# Designing a nanobody against a multi-sensor hybrid histidine kinase

The target is a multi-sensor hybrid histidine kinase from Pseudomonadota.

Target sequence: MSDADLNLLPLIDDEVIVELRDVMEDGFAELINIFLQDLPVQIEQLQGAIAQGNADDLYRVAHKLKSGCGSIGAPRLTELVRRLEQAGRQKTLEGAVELLRQAETVAGETVAGLQAQLN

Starting nanobody, numbered sequentially along its chain: QVQLVESGGGLAKPGGSLRLSCVATGTSILLYLPGWYRQAPGKDRELVAEITLSGTAEYADSVKGRFTISRDDAKNAVYLQMSDLKSEDTAVYYCNIEPLFPFMPDVEEYDYWGQGTRVTVSS

Predicted complex (target, then binder):
């Protein structure tokens, strides 16, 4: 998917959010807050893996973050993390710094969108 | 105590189908990433399929198009529908749940595994 196609993905998938509210009931806010607490730690792990040229760690951390983003309904961030996962899987770290910069920007936007769901 | 109980394994002919079931007790699968892994004789355990809470699934290339993972959150269960079975699918299949958010205060940071269910595809 190209960079132009990335912007066609929403930051927050409203249908996933509706499903999460139904399934989690009173636990919805706790789930969102746990994701928000966990996200910056996982981004730091991605940064470390890229800086060290550690493709296996990049793959492992990106795979887990991608799954969490997908579960919480953040499709744009999910796609960027999927590209980081693929870079780690293929051991081709060219462009990973730029992918991470994009993911950090979209993560900030995603955080704001998820925080709005708590109000 | 968390337990994962697999069922549905058995003997199949090439081209046949089996449906594996995994029911979790002692925890909710909602905070985990459920998946199916397999280990063939003499080989390492490998990921077969996994599924997010939103229903997004990933598959090993070797099973893509033939296997379908699904979940039933009300039953705290995960399923693997296996179709077009091949002899190379012969393995012990394990249900696994992995924490989605490893820094959650009330959830252990490690995986839970079932005891496995054997699938044999005779050629």
């Amino acid at each position: 998917m190209s960079d132009a196609d990335l912007n066609l993905l929403p930051l927050i998938d409203d249908e996933v959010i509706v499903e999460l509210r139904d399934v989690m009931e009173d636990g919805f806010a706790e789930l969102i807050n746990i994701f928000l607490q966990d996200l910056p730690v996982q981004i730091e792990q991605l940064q470390g893996a890229i800086a060290q040229g550690n493709a296996d760690d990049l793959y492992r951390v990106a795979h887990k973050l991608k799954s969490g983003c997908g579960s919480i309904g953040a499709p744009r961030l999910t796609e960027l993390v999927r590209r980081l996962e693929q870079a780690g899987r293929q051991k081709t770290l060219e462009g990973a710094v730029e992918l991470l910069r994009q993911a950090e920007t979209v993560a900030g936007e995603t955080v704001a969108g998820l925080q709005a769901q708590l109000n | 105590q968390v337990q994962l109980v697999e069922s549905g394994g058995g003997l199949a002919k090439p081209g046949g189908s089996l449906r594996l079931s995994c029911v979790a007790t002692g925890t909710s699968i909602l905070l985990y990433l459920p998946g199916w892994y397999r280990q063939a004789p003499g080989k390492d355990r490998e990921l077969v399929a996994e599924i997010t809470l939103s229903g997004t699934a990933e598959y090993a290339d070797s099973v893509k198009g033939r296997f379908t993972i699904s979940r039933d959150d009300a039953k705290n269960a995960v399923y693997l529908q296996m179709s077009d079975l091949k002899s190379e699918d012969t393995a012990v299949y394990y249900c696994n749940i992995e924490p989605l958010f490893p820094f959650m205060p009330d959830v252990e940071e490690y995986d839970y595994w079932g005891q496995g269910t054997r699938v044999t595809v005779s050629s």

Every structure and binding outcome described here is a computational prediction, not a measurement.

## CDR2 and the target's His63

The first trial, E50R, is predicted to weaken binding. In the starting design, Glu50 of the binder's CDR2 hydrogen-bonds to the target's His63. Arginine is longer, oppositely charged and unable to accept that kind of bond. No reliable pose emerges, and the starting design remains the current lead.

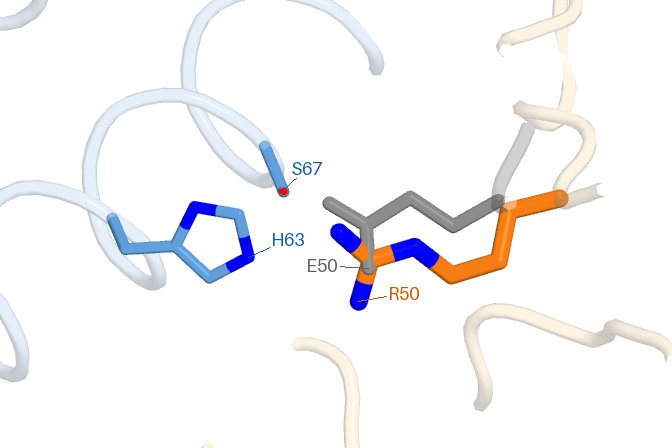
E50R beside the target's His63 and Ser67, with the old side chain in gray, the new one in orange and target residues in blue. Dashes in these pictures mark polar contacts in a single prediction; the discussion ignores those that don't recur across predictions.

## The CDR3 loop

With L100D, predicted affinity falls. The binder's Leu100 rests against the target's Ser67 and Ser71, while the aspartate variant cannot be placed with confidence. Serines are polar, but a charge pressed against them may lose more in shedding water than it recovers in hydrogen bonds.

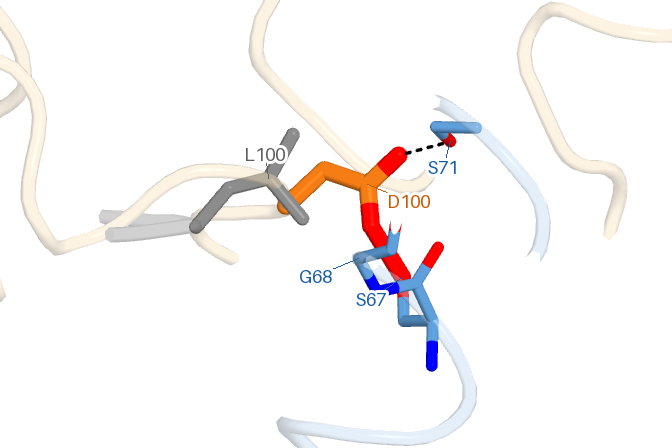
L100D near Ser67, Gly68 and Ser71 of the target.

P102K leaves predicted binding essentially unchanged. The binder's Pro102 lies against the target's Asp38, and lysine hydrogen-bonds to that residue through the backbone, without forming the salt bridge one might expect. The binder's Phe101, Phe103 and Pro105 gain contacts with the target's Gly68, Gln37 and Ile34, respectively. These bring no clear advantage, so proline stays.

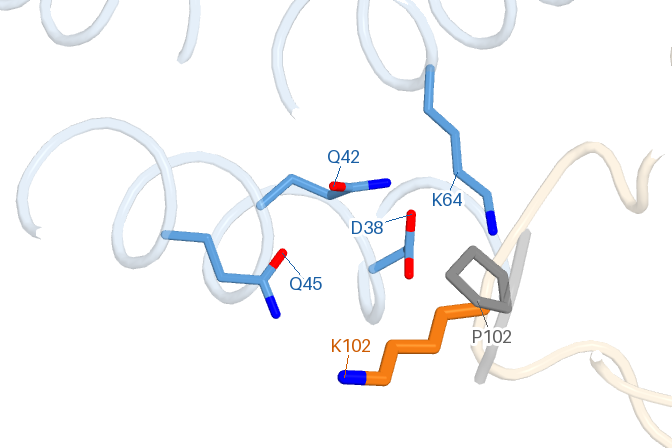
P102K with target residues Asp38, Gln42, Gln45 and Lys64.

The double swap F101Y/F103G ranks worse. The binder's Phe101 sits on a hydrophobic patch formed by the target's Leu31, Ile34 and Phe35, and its Phe103 covers the target's Asp38 and Val41. One swap adds a hydroxyl to a ring and the other removes a ring altogether. Either could explain why the complex no longer has a dependable pose.

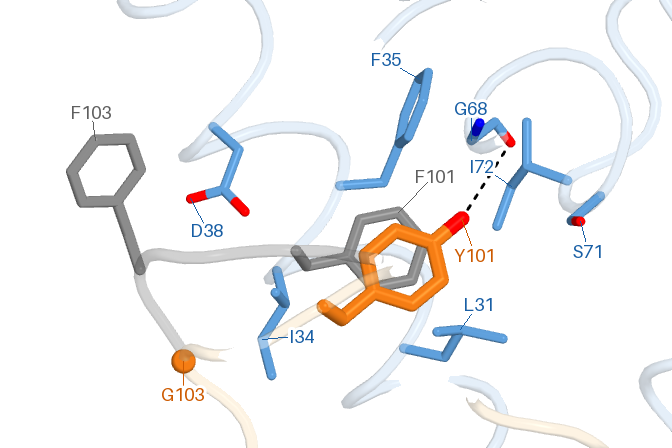
F101Y/F103G amid target residues including Leu31, Ile34, Phe35 and Asp38.

Predicted binding is also reduced by F101Y/M104A. The binder's Met104 joins Phe101 against the target's Ile34, and alanine would offer much less nonpolar surface there. The binding mode becomes uncertain. Tyr101 is common to both double swaps, which makes it a suspect, but neither trial isolates it.

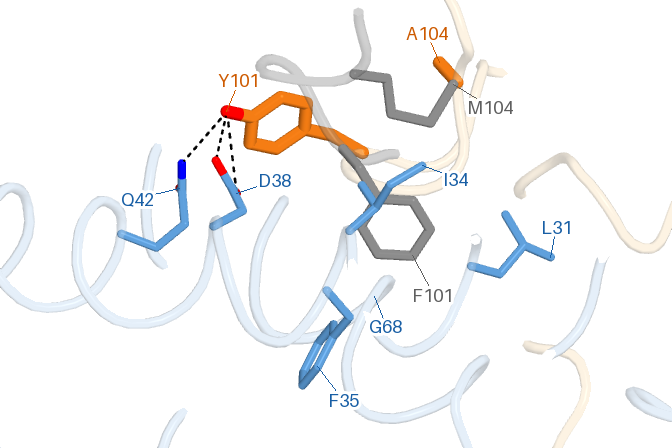
F101Y/M104A with the target's Leu31, Ile34, Phe35 and Asp38 among the residues drawn.

## CDR1 and the target's Lys64

L33D is predicted to strengthen binding. Leu33, in the binder's CDR1, simply leans on the target's Ser67. Aspartate hydrogen-bonds to that serine and forms a salt bridge with the target's Lys64, so this new charge has a partner. The binder's Pro99 also gains a backbone hydrogen bond to Lys64, and its Phe101 reaches the target's Gly68.

The binder's Thr52, Ser54 and Pro102 lose their packing against the target's Ser71, Val16 and Asp38, respectively, but the gains apparently outweigh this. The Asp33 design becomes the current lead.

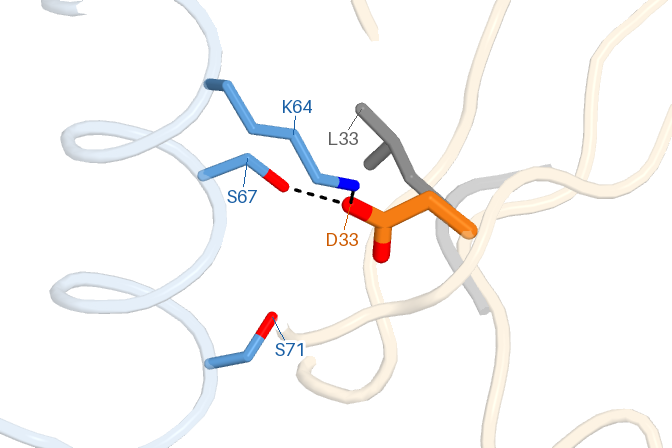
L33D next to the target's Lys64, Ser67 and Ser71.

## CDR3 and its neighboring loops

Predicted affinity falls sharply with S54T/F101Y. In the current lead, Ser54 of CDR2 only grazes the target's Gly70 and Ser71, whereas Phe101 nestles among the target's Leu31, Ile34, Phe35, Asp38 and Gly68. The variant has no trustworthy pose. Tyrosine's hydroxyl may suit this largely nonpolar site poorly, although threonine's extra methyl group could also contribute.

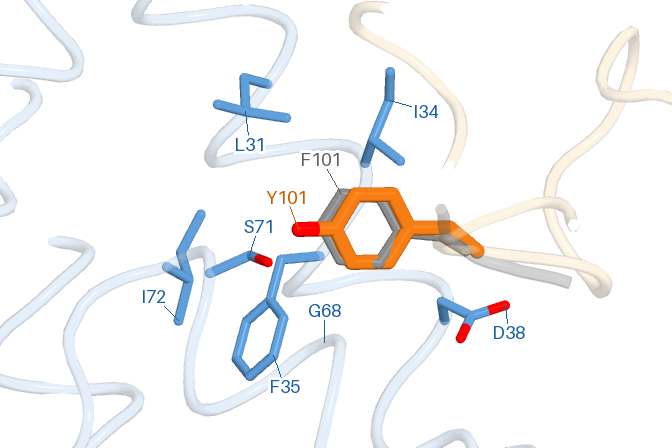
F101Y near target residues including Leu31, Ile34, Phe35 and Gly68.

L30H/F101K ranks far worse than the current lead. Leu30 of CDR1 contacts the target's Val23 and Met24, a hydrophobic spot separate from the one under Phe101. Histidine brings polarity to one site and lysine brings charge to the other. The placement of the nanobody becomes unreliable, and the two effects cannot be separated.

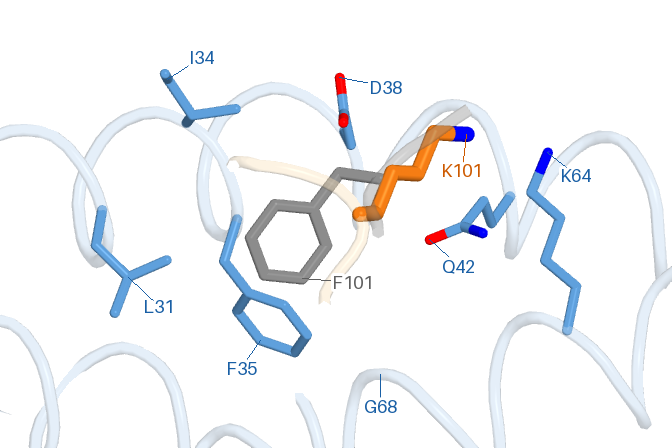
F101K with the target's Leu31, Ile34, Phe35, Asp38 and nearby residues.

On its own, F101W greatly reduces predicted binding. Tryptophan is aromatic and largely nonpolar, yet no convincing arrangement replaces the phenylalanine's fit against the target's Leu31, Ile34 and Phe35. Its double ring is probably too bulky, suggesting that shape matters here as well as hydrophobicity.

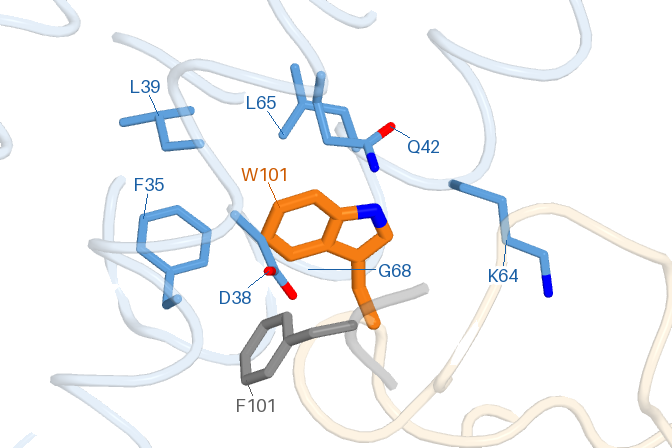
F101W among target residues including Phe35, Leu39, Leu65 and Gly68.

The swap F103D is predicted to weaken binding. In the current lead, the binder's Phe103 spreads over the target's Asp38, Val41, Gln42 and Gln45. Aspartate keeps the backbone hydrogen bond to Asp38 and still touches it, but gives up the rest and sets two negative charges close together. The binder's Leu53 and Pro102 also lose contact with the target's Leu20 and Lys64, respectively. Repulsion and lost packing probably both count.

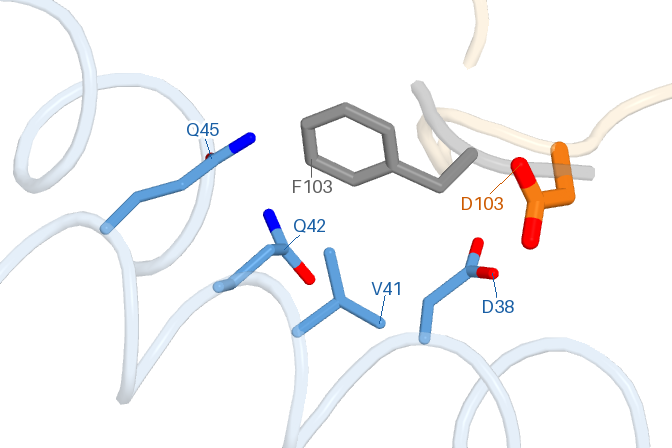
F103D facing Asp38, Val41, Gln42 and Gln45 of the target.

For L100S/F101D, predicted affinity drops steeply. The binder's Leu100 now only brushes the target's Leu31, Lys64, Gly68 and Ser71, so the more obvious loss is the Phe101 ring. An aspartate there would face nonpolar side chains and the target's like-charged Asp38. This remains an inference, since the swaps come together and yield no firm pose.

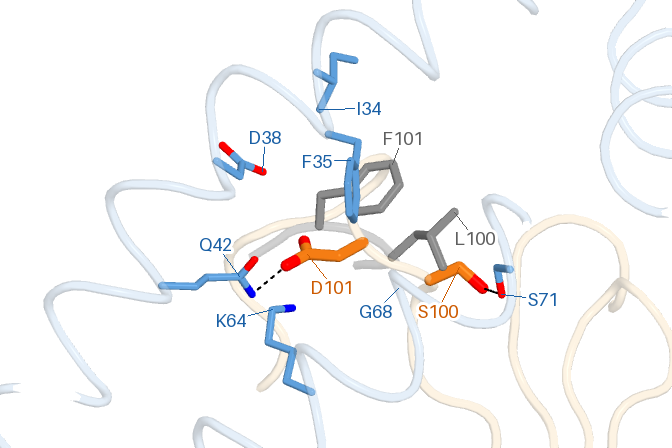
L100S/F101D with target residues including Ile34, Phe35, Asp38 and Ser71.

F101M ranks worse, though by less than tryptophan does. Methionine preserves the nonpolar character of the binder's Phe101, but the complex still lacks a well-defined pose. A flexible chain may cover the target's Leu31, Ile34 and Phe35 less effectively than a flat, rigid ring.

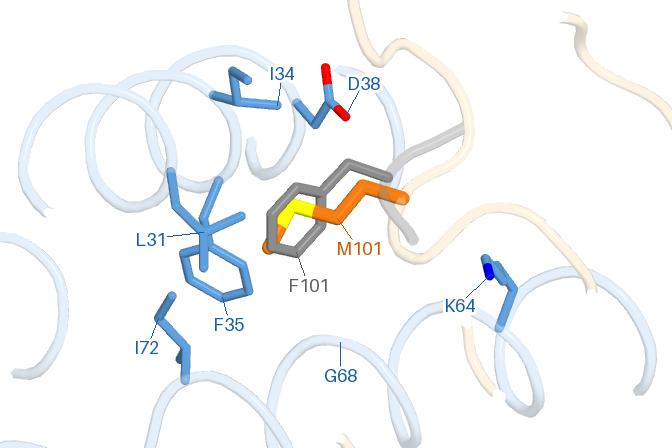
F101M near the target's Leu31, Ile34, Phe35 and Ile72.

A large loss of predicted affinity follows F101R. Arginine could in principle pair with the target's Asp38, but no credible pose supports this. Its charged group seems a poor substitute for phenylalanine on the hydrophobic patch. The current lead keeps Phe101.

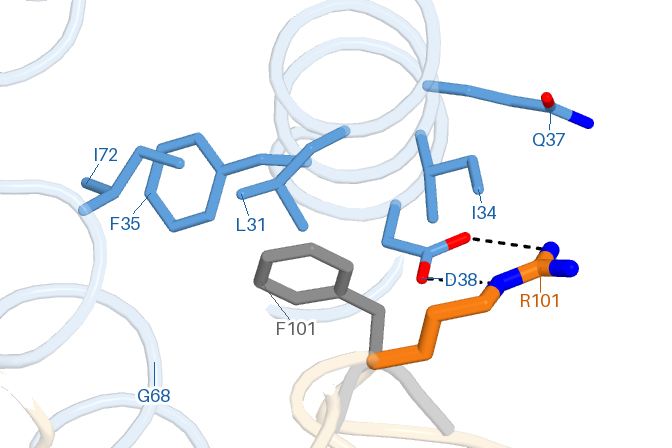
F101R with target residues including Ile34, Phe35, Gln37 and Asp38.

## Charged contacts with the target's Lys64 and Lys66

L30Q/E98Y is predicted to weaken binding severely. Glu98 in the binder's CDR3 lies along the target's Lys64 and forms a salt bridge with it, which neutral tyrosine cannot do. Glutamine at binder position 30 would meanwhile put a polar amide by the target's Val23 and Met24. The pose is left unresolved, and either swap could be responsible.

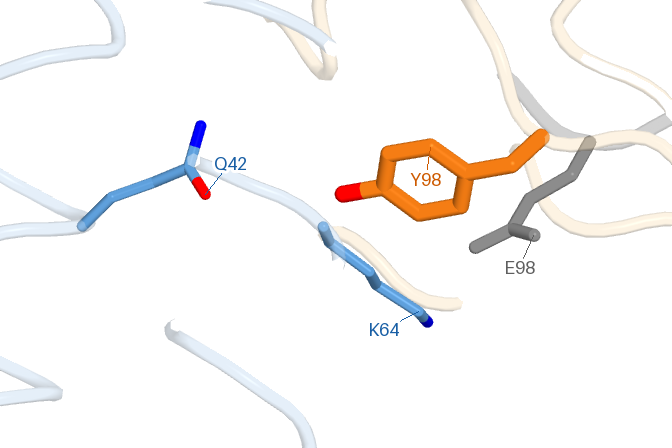
E98Y beside the target's Gln42 and Lys64.

Predicted binding is reduced with E58K. Glu58 of the binder's CDR2 forms a salt bridge with the target's Lys66, whereas lysine finds no lasting partner. The binder also loses the hydrogen bond from Glu50 to the target's His63 and the contact of Leu53 with the target's Leu20, while its Leu100 settles onto the target's Ser71. Reversing the charge appears to loosen CDR2 beyond the swapped position.

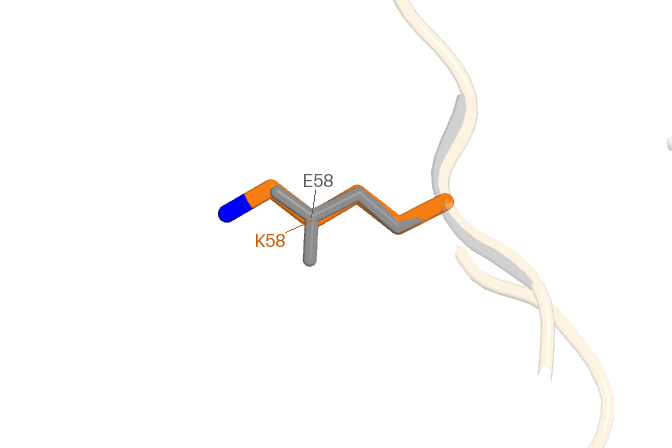
E58K, with the old binder laid onto the new pose and no target residue close enough to be drawn.

## CDR2 and CDR3 along the target's Lys64 to Ser71 stretch

With T52I, predicted affinity rises. The binder's Thr52 makes only glancing contact with the target's Ser67 and Ser71. Isoleucine has the same branched base but is larger and nonpolar, and it fits against the target's Ser67 and Gly70. Glycine has no side chain, so it probably leaves a hollow in the helix surface that isoleucine can fill. The binder's Leu100 also gains packing on the target's Leu31. Ile52 joins Asp33 in the current lead.

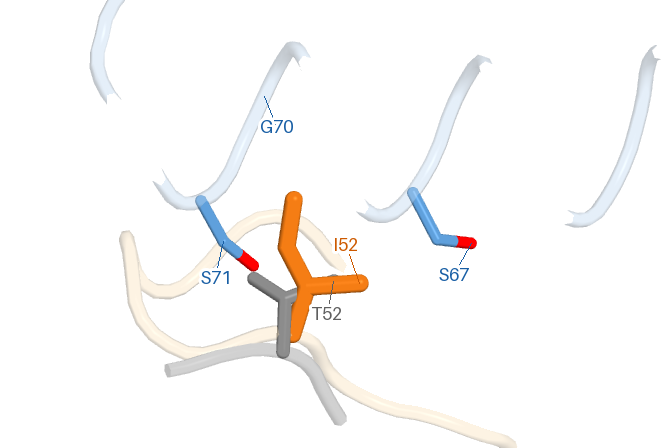
T52I against Ser67, Gly70 and Ser71 of the target.

L53S/F103Y ranks much worse. The binder's Leu53 lies against the target's Ser71 and makes a backbone hydrogen bond to it, while serine offers a hydrogen bond without the packing. Tyrosine at binder position 103 keeps the backbone bond to the target's Asp38, but shifts its packing from Asp38 and Val41 to Val41 and Gln42.

Nearby, the binder's Phe101 gains contact with Asp38. Its Leu100 moves from the target's Leu31 to Ser71 and loses a backbone hydrogen bond to the target's Lys64. These modest rearrangements do not clearly explain so large a fall, or show which swap causes it.

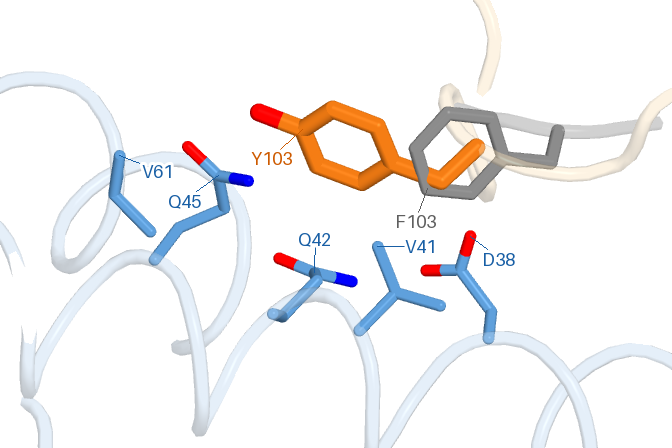
F103Y with the target's Asp38, Val41, Gln42, Gln45 and Val61.

Predicted binding is improved by P99A/D111E, both in CDR3. Alanine keeps the backbone hydrogen bond that the binder's Pro99 makes with the target's Lys64, and neither aspartate nor glutamate at binder position 111 contacts the target consistently. The gains lie elsewhere, as the binder's Ser54 returns to the target's Val16 and its Tyr110 meets Lys64. The loop may be settling differently, but the contacts do not reveal which swap helps. Both are carried forward.

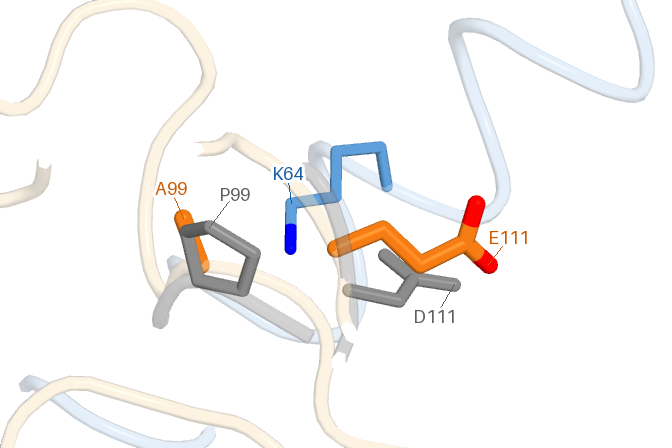
P99A/D111E shown with the target's Lys64.

## What the target wants from a binder

The best design overall carries L33D/T52I/P99A/D111E. It ranks far better than the starting nanobody, and its interface is predicted with confidence.

Final sequence: QVQLVESGGGLAKPGGSLRLSCVATGTSILLYDPGWYRQAPGKDRELVAEIILSGTAEYADSVKGRFTISRDDAKNAVYLQMSDLKSEDTAVYYCNIEALFPFMPDVEEYEYWGQGTRVTVSS

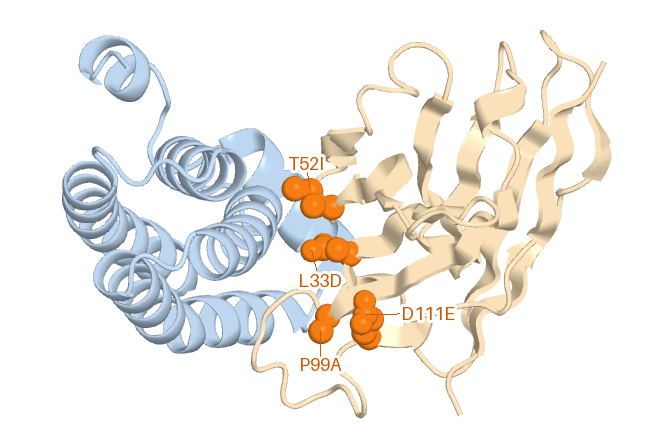
The whole final complex, with the target in pale blue, the binder in pale orange and the side chains that differ from the start as orange spheres.

The predictions favor phenylalanine at binder position 101, on the target's Leu31, Ile34 and Phe35. Tryptophan, methionine and arginine each rank worse alone, while tyrosine, lysine and aspartate appear only in pairs that rank worse. They also favor keeping the binder's Phe103 over the target's Asp38 and Val41, and placing isoleucine at binder position 52 against the target's Ser67 and Gly70. The binder's Leu30, Leu53 and Met104 supply further packing, though their individual importance is untested.

Around this nonpolar core, the predictions favor acidic side chains with specific partners: the binder's Asp33 and Glu98 for the target's Lys64, Glu58 for its Lys66, and Glu50 for its His63. Backbone hydrogen bonds from binder positions 99 and 100 also hold Lys64, and Ala99 with Glu111 is favored as a pair.

Negative charge is not useful everywhere. The predictions argue against aspartate at binder position 100 or at 103, beside the target's Asp38. They also argue against reversing the charge at binder positions 50 and 58, and against changing the shape or polarity of the ring at 101.